Interviewer: The target is TraW, a type-F conjugative transfer system protein from Arsenophonus: MSPFDITPFNETLYFIDGDDEKQLAWVVAQKPTTATNKIILVNGNIKTTAETLNQRIYFDQGGVLVNRFGIEKLPSVVDEMPNQPLLRITEVAVQ

The starting nanobody is: DVQLQASGGGSVQAGGSLRLSCVASQNISNMKSVGWYRQVPGSQRERVALIEFILLYIAGSVEGRFTISRDNAKNSIYLQMNNLKPEDSAVYYCRAIFSGVYWGQGTQVTVSS

Backbone model:
Amino acid sequence: MSPFDITPFNETLYFIDGDDEKQLAWVVAQKPTTATNKIILVNGNIKTTAETLNQRIYFDQGGVLVNRFGIEKLPSVVDEMPNQPLLRITEVAVQ
Amino acid sequence: DVQLQASGGGSVQAGGSLRLSCVASQNISNMKSVGWYRQVPGSQRERVALIEFILLYIAGSVEGRFTISRDNAKNSIYLQMNNLKPEDSAVYYCRAIFSGVYWGQGTQVTVSS
């Protein structure tokens, strides 16, 4: 598969459990910008979380995205690998 | 049936580097997934770095320090480990998925402070 066969992935996706206060605090600490960053709930309430974070919140309906990216732990970050035609999935430990 | 041979482990001081190698008995370009796991005694194996199709997994604890790569001509998968820390000490296993899940024997990495 050529890099030119894939639309450039110029976003950062933050997958979180919206019912976990530690994960909410963690994602805020990443200082996500609305232009290139999406906060995606795997669990929790979209409206309540959007109000708490003052940001647009998405939900992974049916676990489609977590299954596609092989995400096993939350929070996880998905972004483009620098200088390579790969999508990077980083699992994060929060306290 | 795929056999994987891991090597490159050893003892190193904190801040040091090691490069792990895993040689496969079959063409790795046809494998669905290739990568590295690690395990400390008493814990489950944890995913460190994998390449699956266009996806690259990196554990957050090693991001920026470890780099996975492969050389299809040599049927080899590599893990370059830089700026090693004592918590990186573990037995490292390469894993491949093809017709099934295949594991190499482990190679011990020991990082002293």

All structures and effects of sequence changes here are computed predictions, not measurements.

With residues numbered sequentially along each chain, what happens to binding when the nanobody carries Y57G?

Designer: Binding probably deteriorates sharply. Y57, in the binder's CDR2, rests against target I89 and E91 and hydrogen-bonds to E91. With glycine, no reliable binding mode emerges. Losing the side chain and loosening the backbone could both contribute. The starting design remains the baseline.

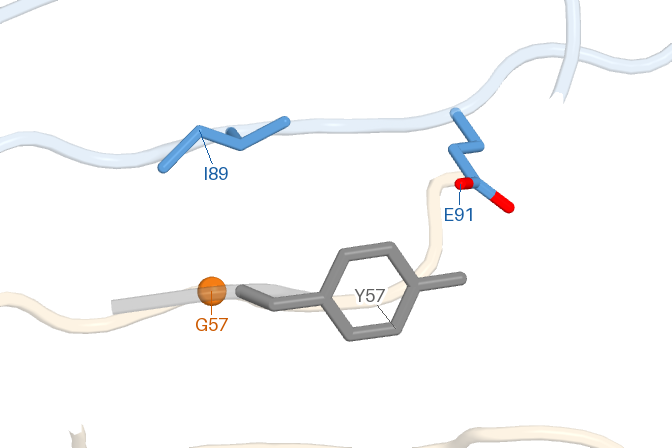
Y57G laid onto the earlier design's pose, with the old side chain gray, the new residue orange, and target I89 and E91 blue. Throughout, dashed lines are the polar contacts of just the one model drawn; a bond that most other predictions lack is treated as absent in the text.

Interviewer: Does L55I leave binding unchanged?

Designer: No, predicted binding goes down. L55 in CDR2 nestles against a hydrophobic patch of target F69, L87 and I89, while the isoleucine mutant cannot be placed with confidence. Isoleucine is the same size but branches closer to the backbone, suggesting that shape matters here. Leucine stays.

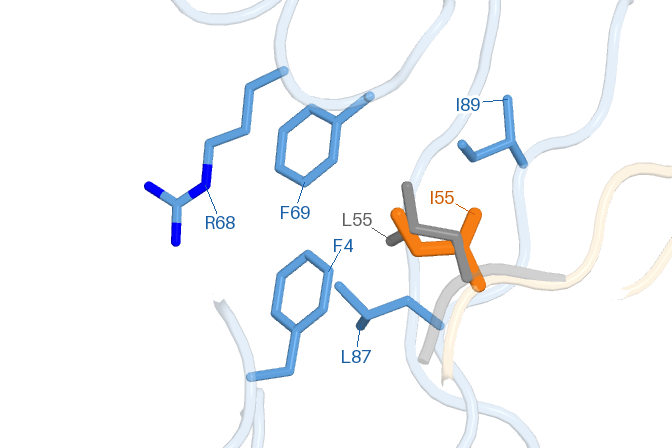
L55I with target F4, R68, F69, L87 and I89.

Interviewer: Would dropping G100R from the panel mean missing a better binder?

Designer: No, it is predicted to bind about the same. Neither glycine nor arginine at this CDR3 position keeps a steady contact with TraW, so the added charge has no evident partner. The baseline stands.

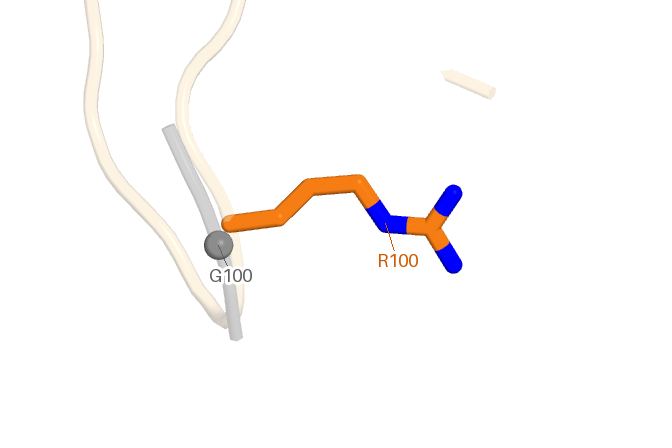
G100R, with no target residue close enough to draw.

Interviewer: Is binding enhanced by L55M?

Designer: No, it is essentially unaltered in the prediction. Methionine keeps leucine's contacts with target F69 and I89 but loses L87. Meanwhile, binder Y57 leaves target E91 to lie against F69 and G70, hydrogen-bonding to the F69 backbone. These gains and losses may cancel, and the replacement is not adopted.

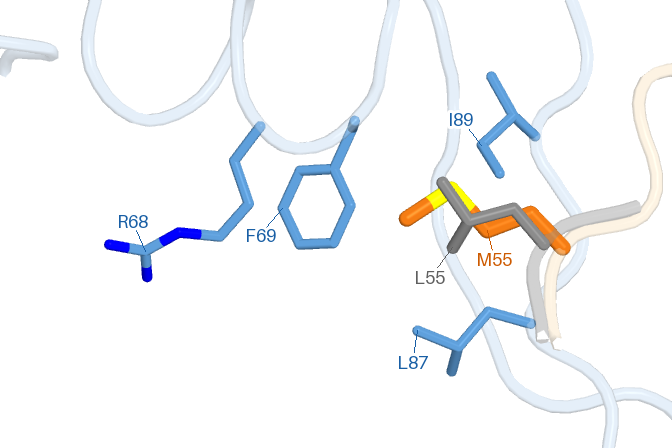
L55M with target R68, F69, L87 and I89.

Interviewer: What happens when the binder carries L56G?

Designer: Binding probably deteriorates. L56 in CDR2 leans on target L86, and its backbone hydrogen-bonds to the backbones of L87 and I89, as in paired beta strands. The mutant has no dependable placement. Glycine removes the side-chain packing and may make that pairing too flexible. Leucine is kept.

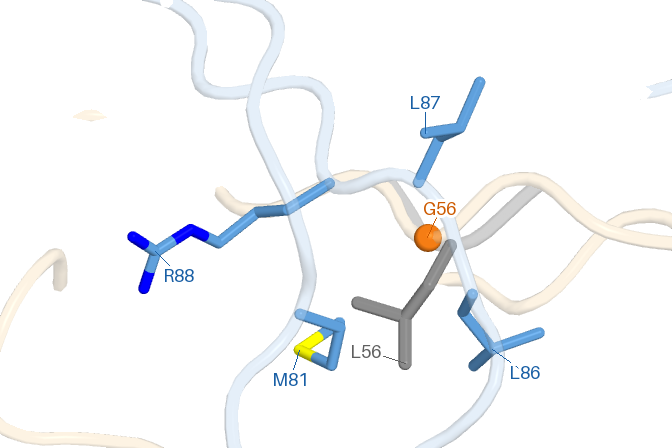
L56G with target M81, L86, L87 and R88.

Interviewer: Does L56E leave binding unchanged?

Designer: No, predicted binding falls steeply, and the baseline holds. Where leucine touches target L86 and pairs with L87 and I89, glutamate yields no convincing complex. Target R88 is nearby, but the cost of putting a charge against a nonpolar surface plausibly outweighs any attraction to it.

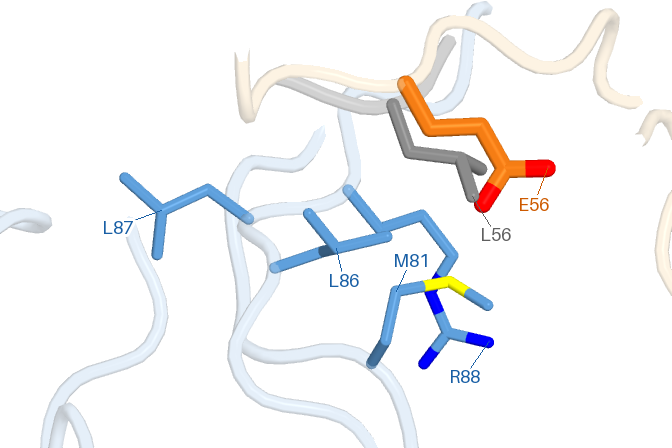
L56E with target M81, L86, L87 and R88.

Interviewer: If I leave out I54F, do I miss a better binder?

Designer: No, expected binding is about the same. Both residues at this CDR2 position make a backbone hydrogen bond with target L87. Phenylalanine adds packing against target P3 and L87 without apparent benefit, so the backbone may be what counts here. I54 remains.

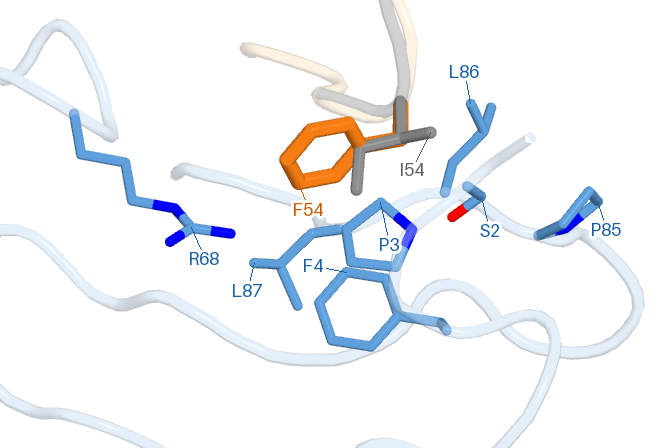
I54F with nearby target residues, including P3 and L87.

Interviewer: Is binding enhanced by I58W?

Designer: No, predicted binding is diminished. I58 in CDR2 hydrogen-bonds to target I89, backbone to backbone, and with tryptophan the binder's placement becomes uncertain. The bulky ring may be hard to accommodate while the two backbones stay paired. The baseline keeps isoleucine.

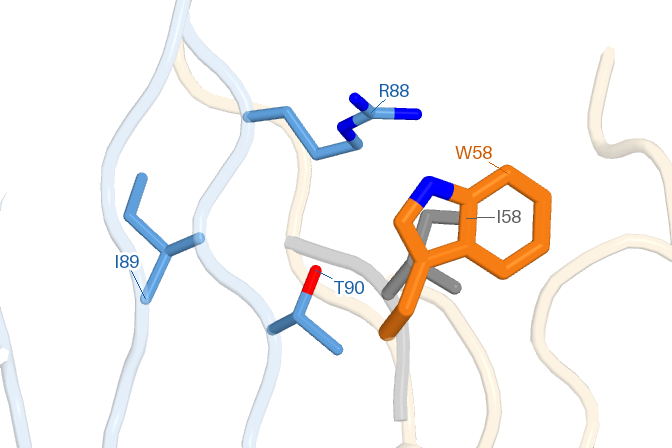
I58W with target R88, I89 and T90.

Interviewer: What happens to binding with F53G?

Designer: It probably improves, and F53G enters the baseline. Phenylalanine at this CDR2 position only grazes target L86, as does glycine, so the contacts don't explain the gain. Glycine might let the loop turn more easily into the segment that pairs with TraW, but that is conjecture.

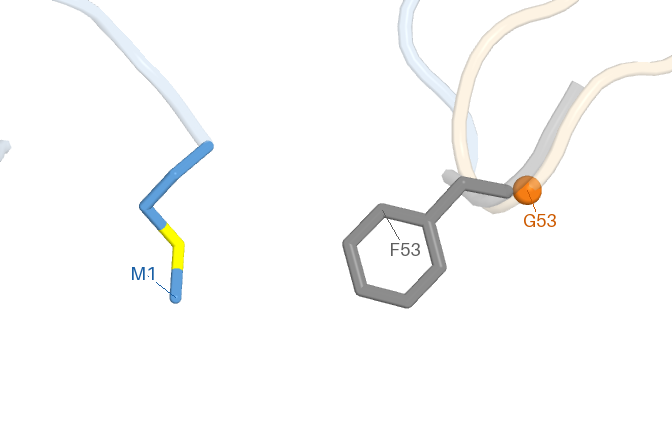
F53G with target M1.

Interviewer: With G53 in place, does G100R leave binding unchanged?

Designer: Yes, computed binding is essentially unchanged. As before, neither glycine nor arginine at this CDR3 position engages the target consistently, which suggests it lies outside the interface in this background too. Glycine is retained.

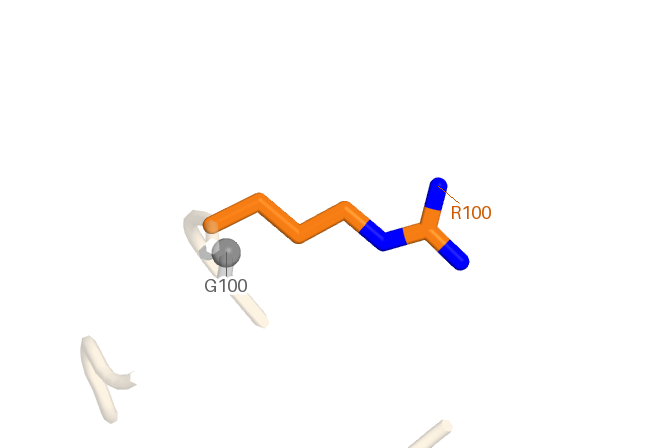
G100R in the F53G background, with no target residue near enough to draw.

Interviewer: Would skipping L55A mean missing a better binder?

Designer: No, predicted binding declines sharply, so L55 stays. Leucine reaches target F69, L87 and I89, whereas the alanine mutant finds no reliable position on TraW. A lone methyl group is probably too short to cover that hydrophobic patch and shield it from water.

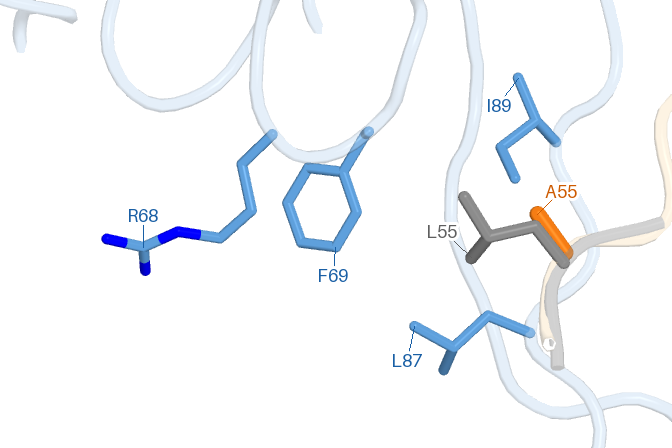
L55A with target R68, F69, L87 and I89.

Interviewer: Is binding enhanced by Y57M?

Designer: Yes, it is enhanced in the prediction, making the baseline F53G/Y57M. Methionine keeps tyrosine's contact with target I89 but gives up both the packing and the hydrogen bond with E91. That bond therefore seems dispensable. A slimmer, flexible side chain may settle against I89 more comfortably, though the contacts alone don't account for the improvement.

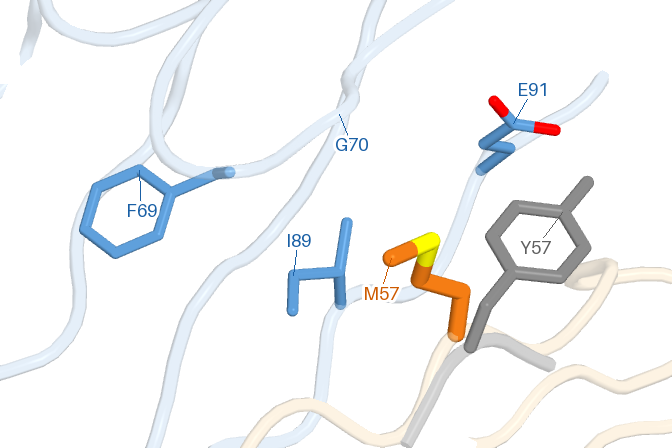
Y57M with target F69, G70, I89 and E91.

Interviewer: What happens when the binder carries M31F?

Designer: Binding probably stays level. This position is in CDR1, where neither methionine nor phenylalanine has a lasting contact with TraW. Elsewhere, binder M57 picks up a contact with target G70, to no evident advantage. The replacement is not carried forward.

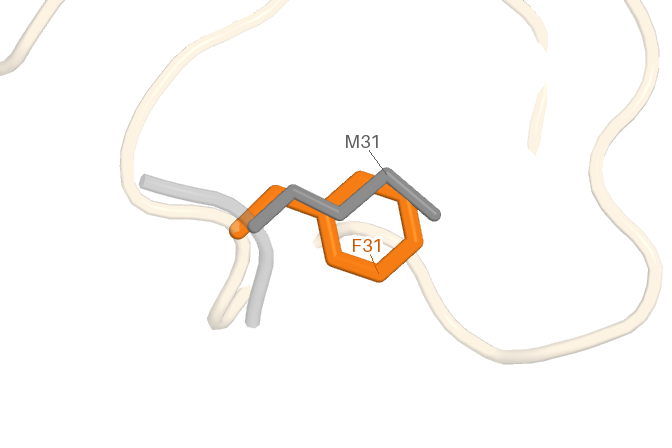
M31F, with no target residue close enough to draw.

Interviewer: Does L55W leave binding unchanged?

Designer: No, expected binding drops a long way, and the baseline stands. Leucine's fit against target F69, L87 and I89 gives way to a complex that cannot be modelled with confidence. Tryptophan is hydrophobic too, but its rigid double ring is probably too large for the space.

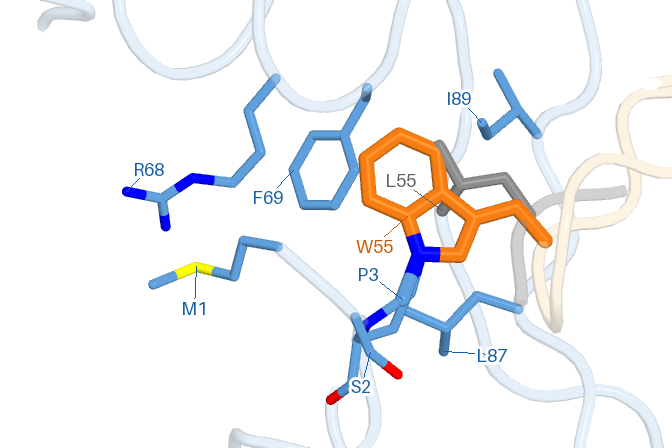
L55W with nearby target residues, including R68, F69, L87 and I89.

Interviewer: If I drop L56W from the panel, do I miss a better binder?

Designer: Yes, keep it; it is predicted to bind better and joins the baseline. Leucine's side chain touches only target L86, while tryptophan spreads across M81, L86 and R88 and preserves the backbone hydrogen bonds with L87 and I89. Binder E63 loses its salt bridge with target R88 in this model, but the broader packing appears to outweigh that. A flat aromatic ring is well suited to lying against both nonpolar side chains and arginine.

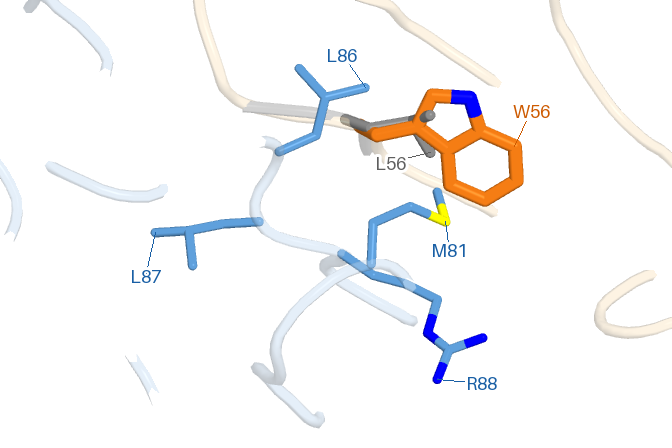
L56W with target M81, L86, L87 and R88.

Interviewer: Is binding enhanced by L55Y?

Designer: No, predicted binding is greatly diminished, and leucine remains. Tyrosine keeps the contacts with target F69, L87 and I89 and adds R68, while binder I54 stops resting against target L87. Those changes don't readily explain so large a loss. The ring may crowd the neighboring segment, or its hydroxyl may be poorly placed.

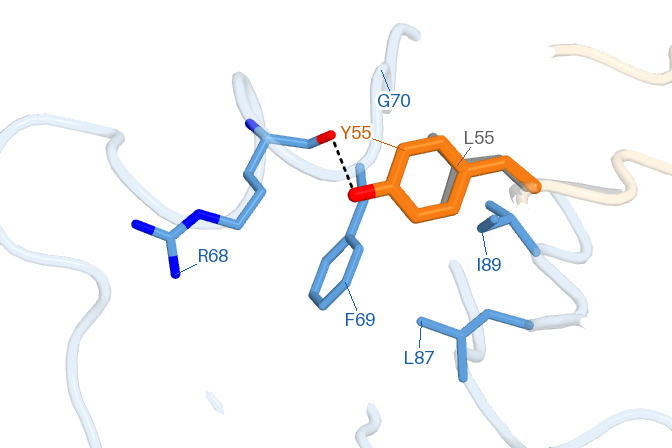
L55Y with target R68, F69, G70, L87 and I89.

Interviewer: What happens to binding with M57T?

Designer: It probably improves, and threonine takes methionine's place in the baseline. M57 lies against target G70 and I89, whereas T57 lies against I89 and E91. Threonine branches close to the backbone and favors an extended strand, so it may steady the pairing with TraW. Its small, partly polar side chain could also suit a site between a hydrophobic residue and a charged one.

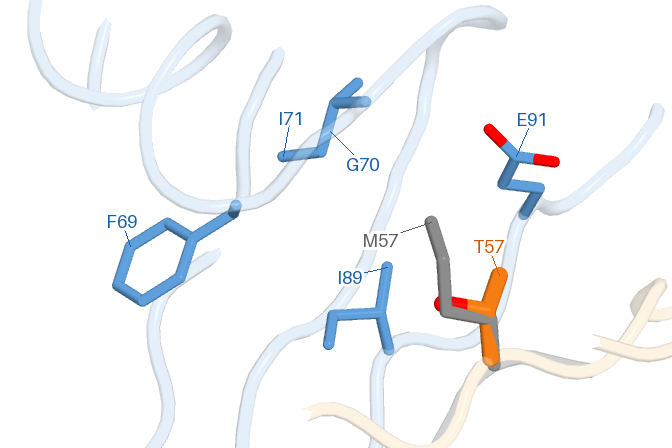
M57T with target F69, G70, I71, I89 and E91.

Interviewer: Does L55F leave binding unchanged?

Designer: No, computed binding goes down sharply, so the baseline holds. Leucine fits against target F69, L87 and I89, but phenylalanine gives no trustworthy arrangement. Since it lacks tyrosine's hydroxyl and still fares badly, the aromatic ring itself is the likelier problem at this position.

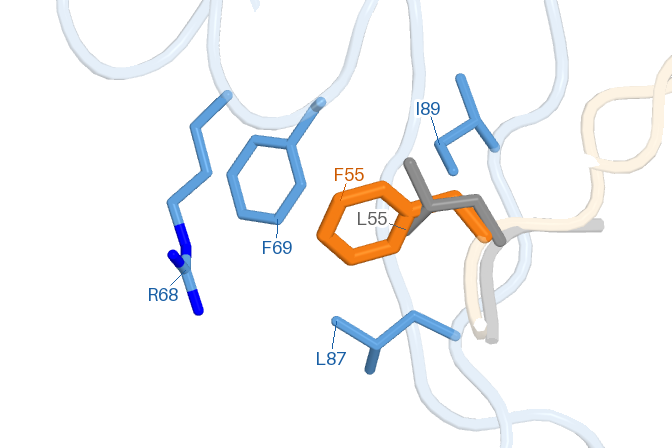
L55F with target R68, F69, L87 and I89.

Interviewer: Would leaving out I58L mean missing a better binder?

Designer: No, drop it; predicted binding declines steeply. In the baseline, I58 makes backbone hydrogen bonds with target I89 and E91 and rests against T90. With leucine, the binding mode is no longer well defined. Moving the branch one carbon outward may spoil the fit against T90 or weaken the preference for a strand. Isoleucine stays.

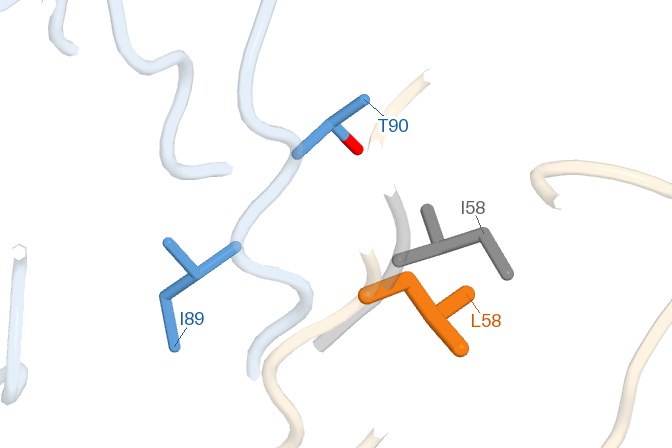
I58L with target I89 and T90.

Interviewer: Which design ranks highest overall?

Designer: The one carrying F53G/L56W/Y57T, which is predicted to bind far better than the start and has a confidently modelled interface. Its sequence is: DVQLQASGGGSVQAGGSLRLSCVASQNISNMKSVGWYRQVPGSQRERVALIEGILWTIAGSVEGRFTISRDNAKNSIYLQMNNLKPEDSAVYYCRAIFSGVYWGQGTQVTVSS

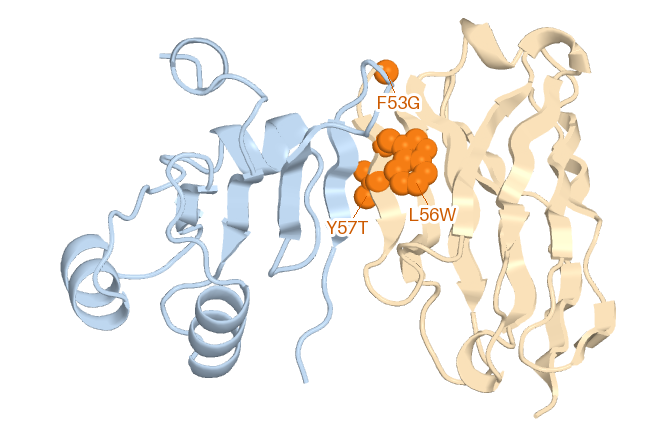
The whole final complex, with the target pale blue, the binder pale orange, and the side chains that differ from the start as orange spheres.

Interviewer: What does this target want from a binder?

Designer: The predictions favor a CDR2 that runs alongside the target's strand from L87 to E91, held by backbone hydrogen bonds from binder I54, W56 and I58, and from G60 in the framework. Two charged framework residues support it. Binder R47 forms salt bridges with target E72 and E91 and hydrogen-bonds to the G70 backbone, while binder E63 pairs with target R88 and touches T90 in the final model. These framework positions are not varied, so their importance is inferred from contacts alone.

Among side chains, the predictions favor leucine at 55 against target F69, L87 and I89, with methionine tolerated. They prefer a broad tryptophan at 56 over target M81, L86 and R88, a compact threonine at 57, and isoleucine at 58. Glycine is preferred to phenylalanine at 53, for reasons the contacts leave open.

They argue against alanine, isoleucine or aromatic rings at 55, glycine at 56 or 57, glutamate at 56, and leucine or tryptophan at 58. Phenylalanine at 31 or 54 and arginine at 100 bring no expected gain. Most of the predicted preference lies in one short stretch of CDR2, where adjacent positions need quite different shapes.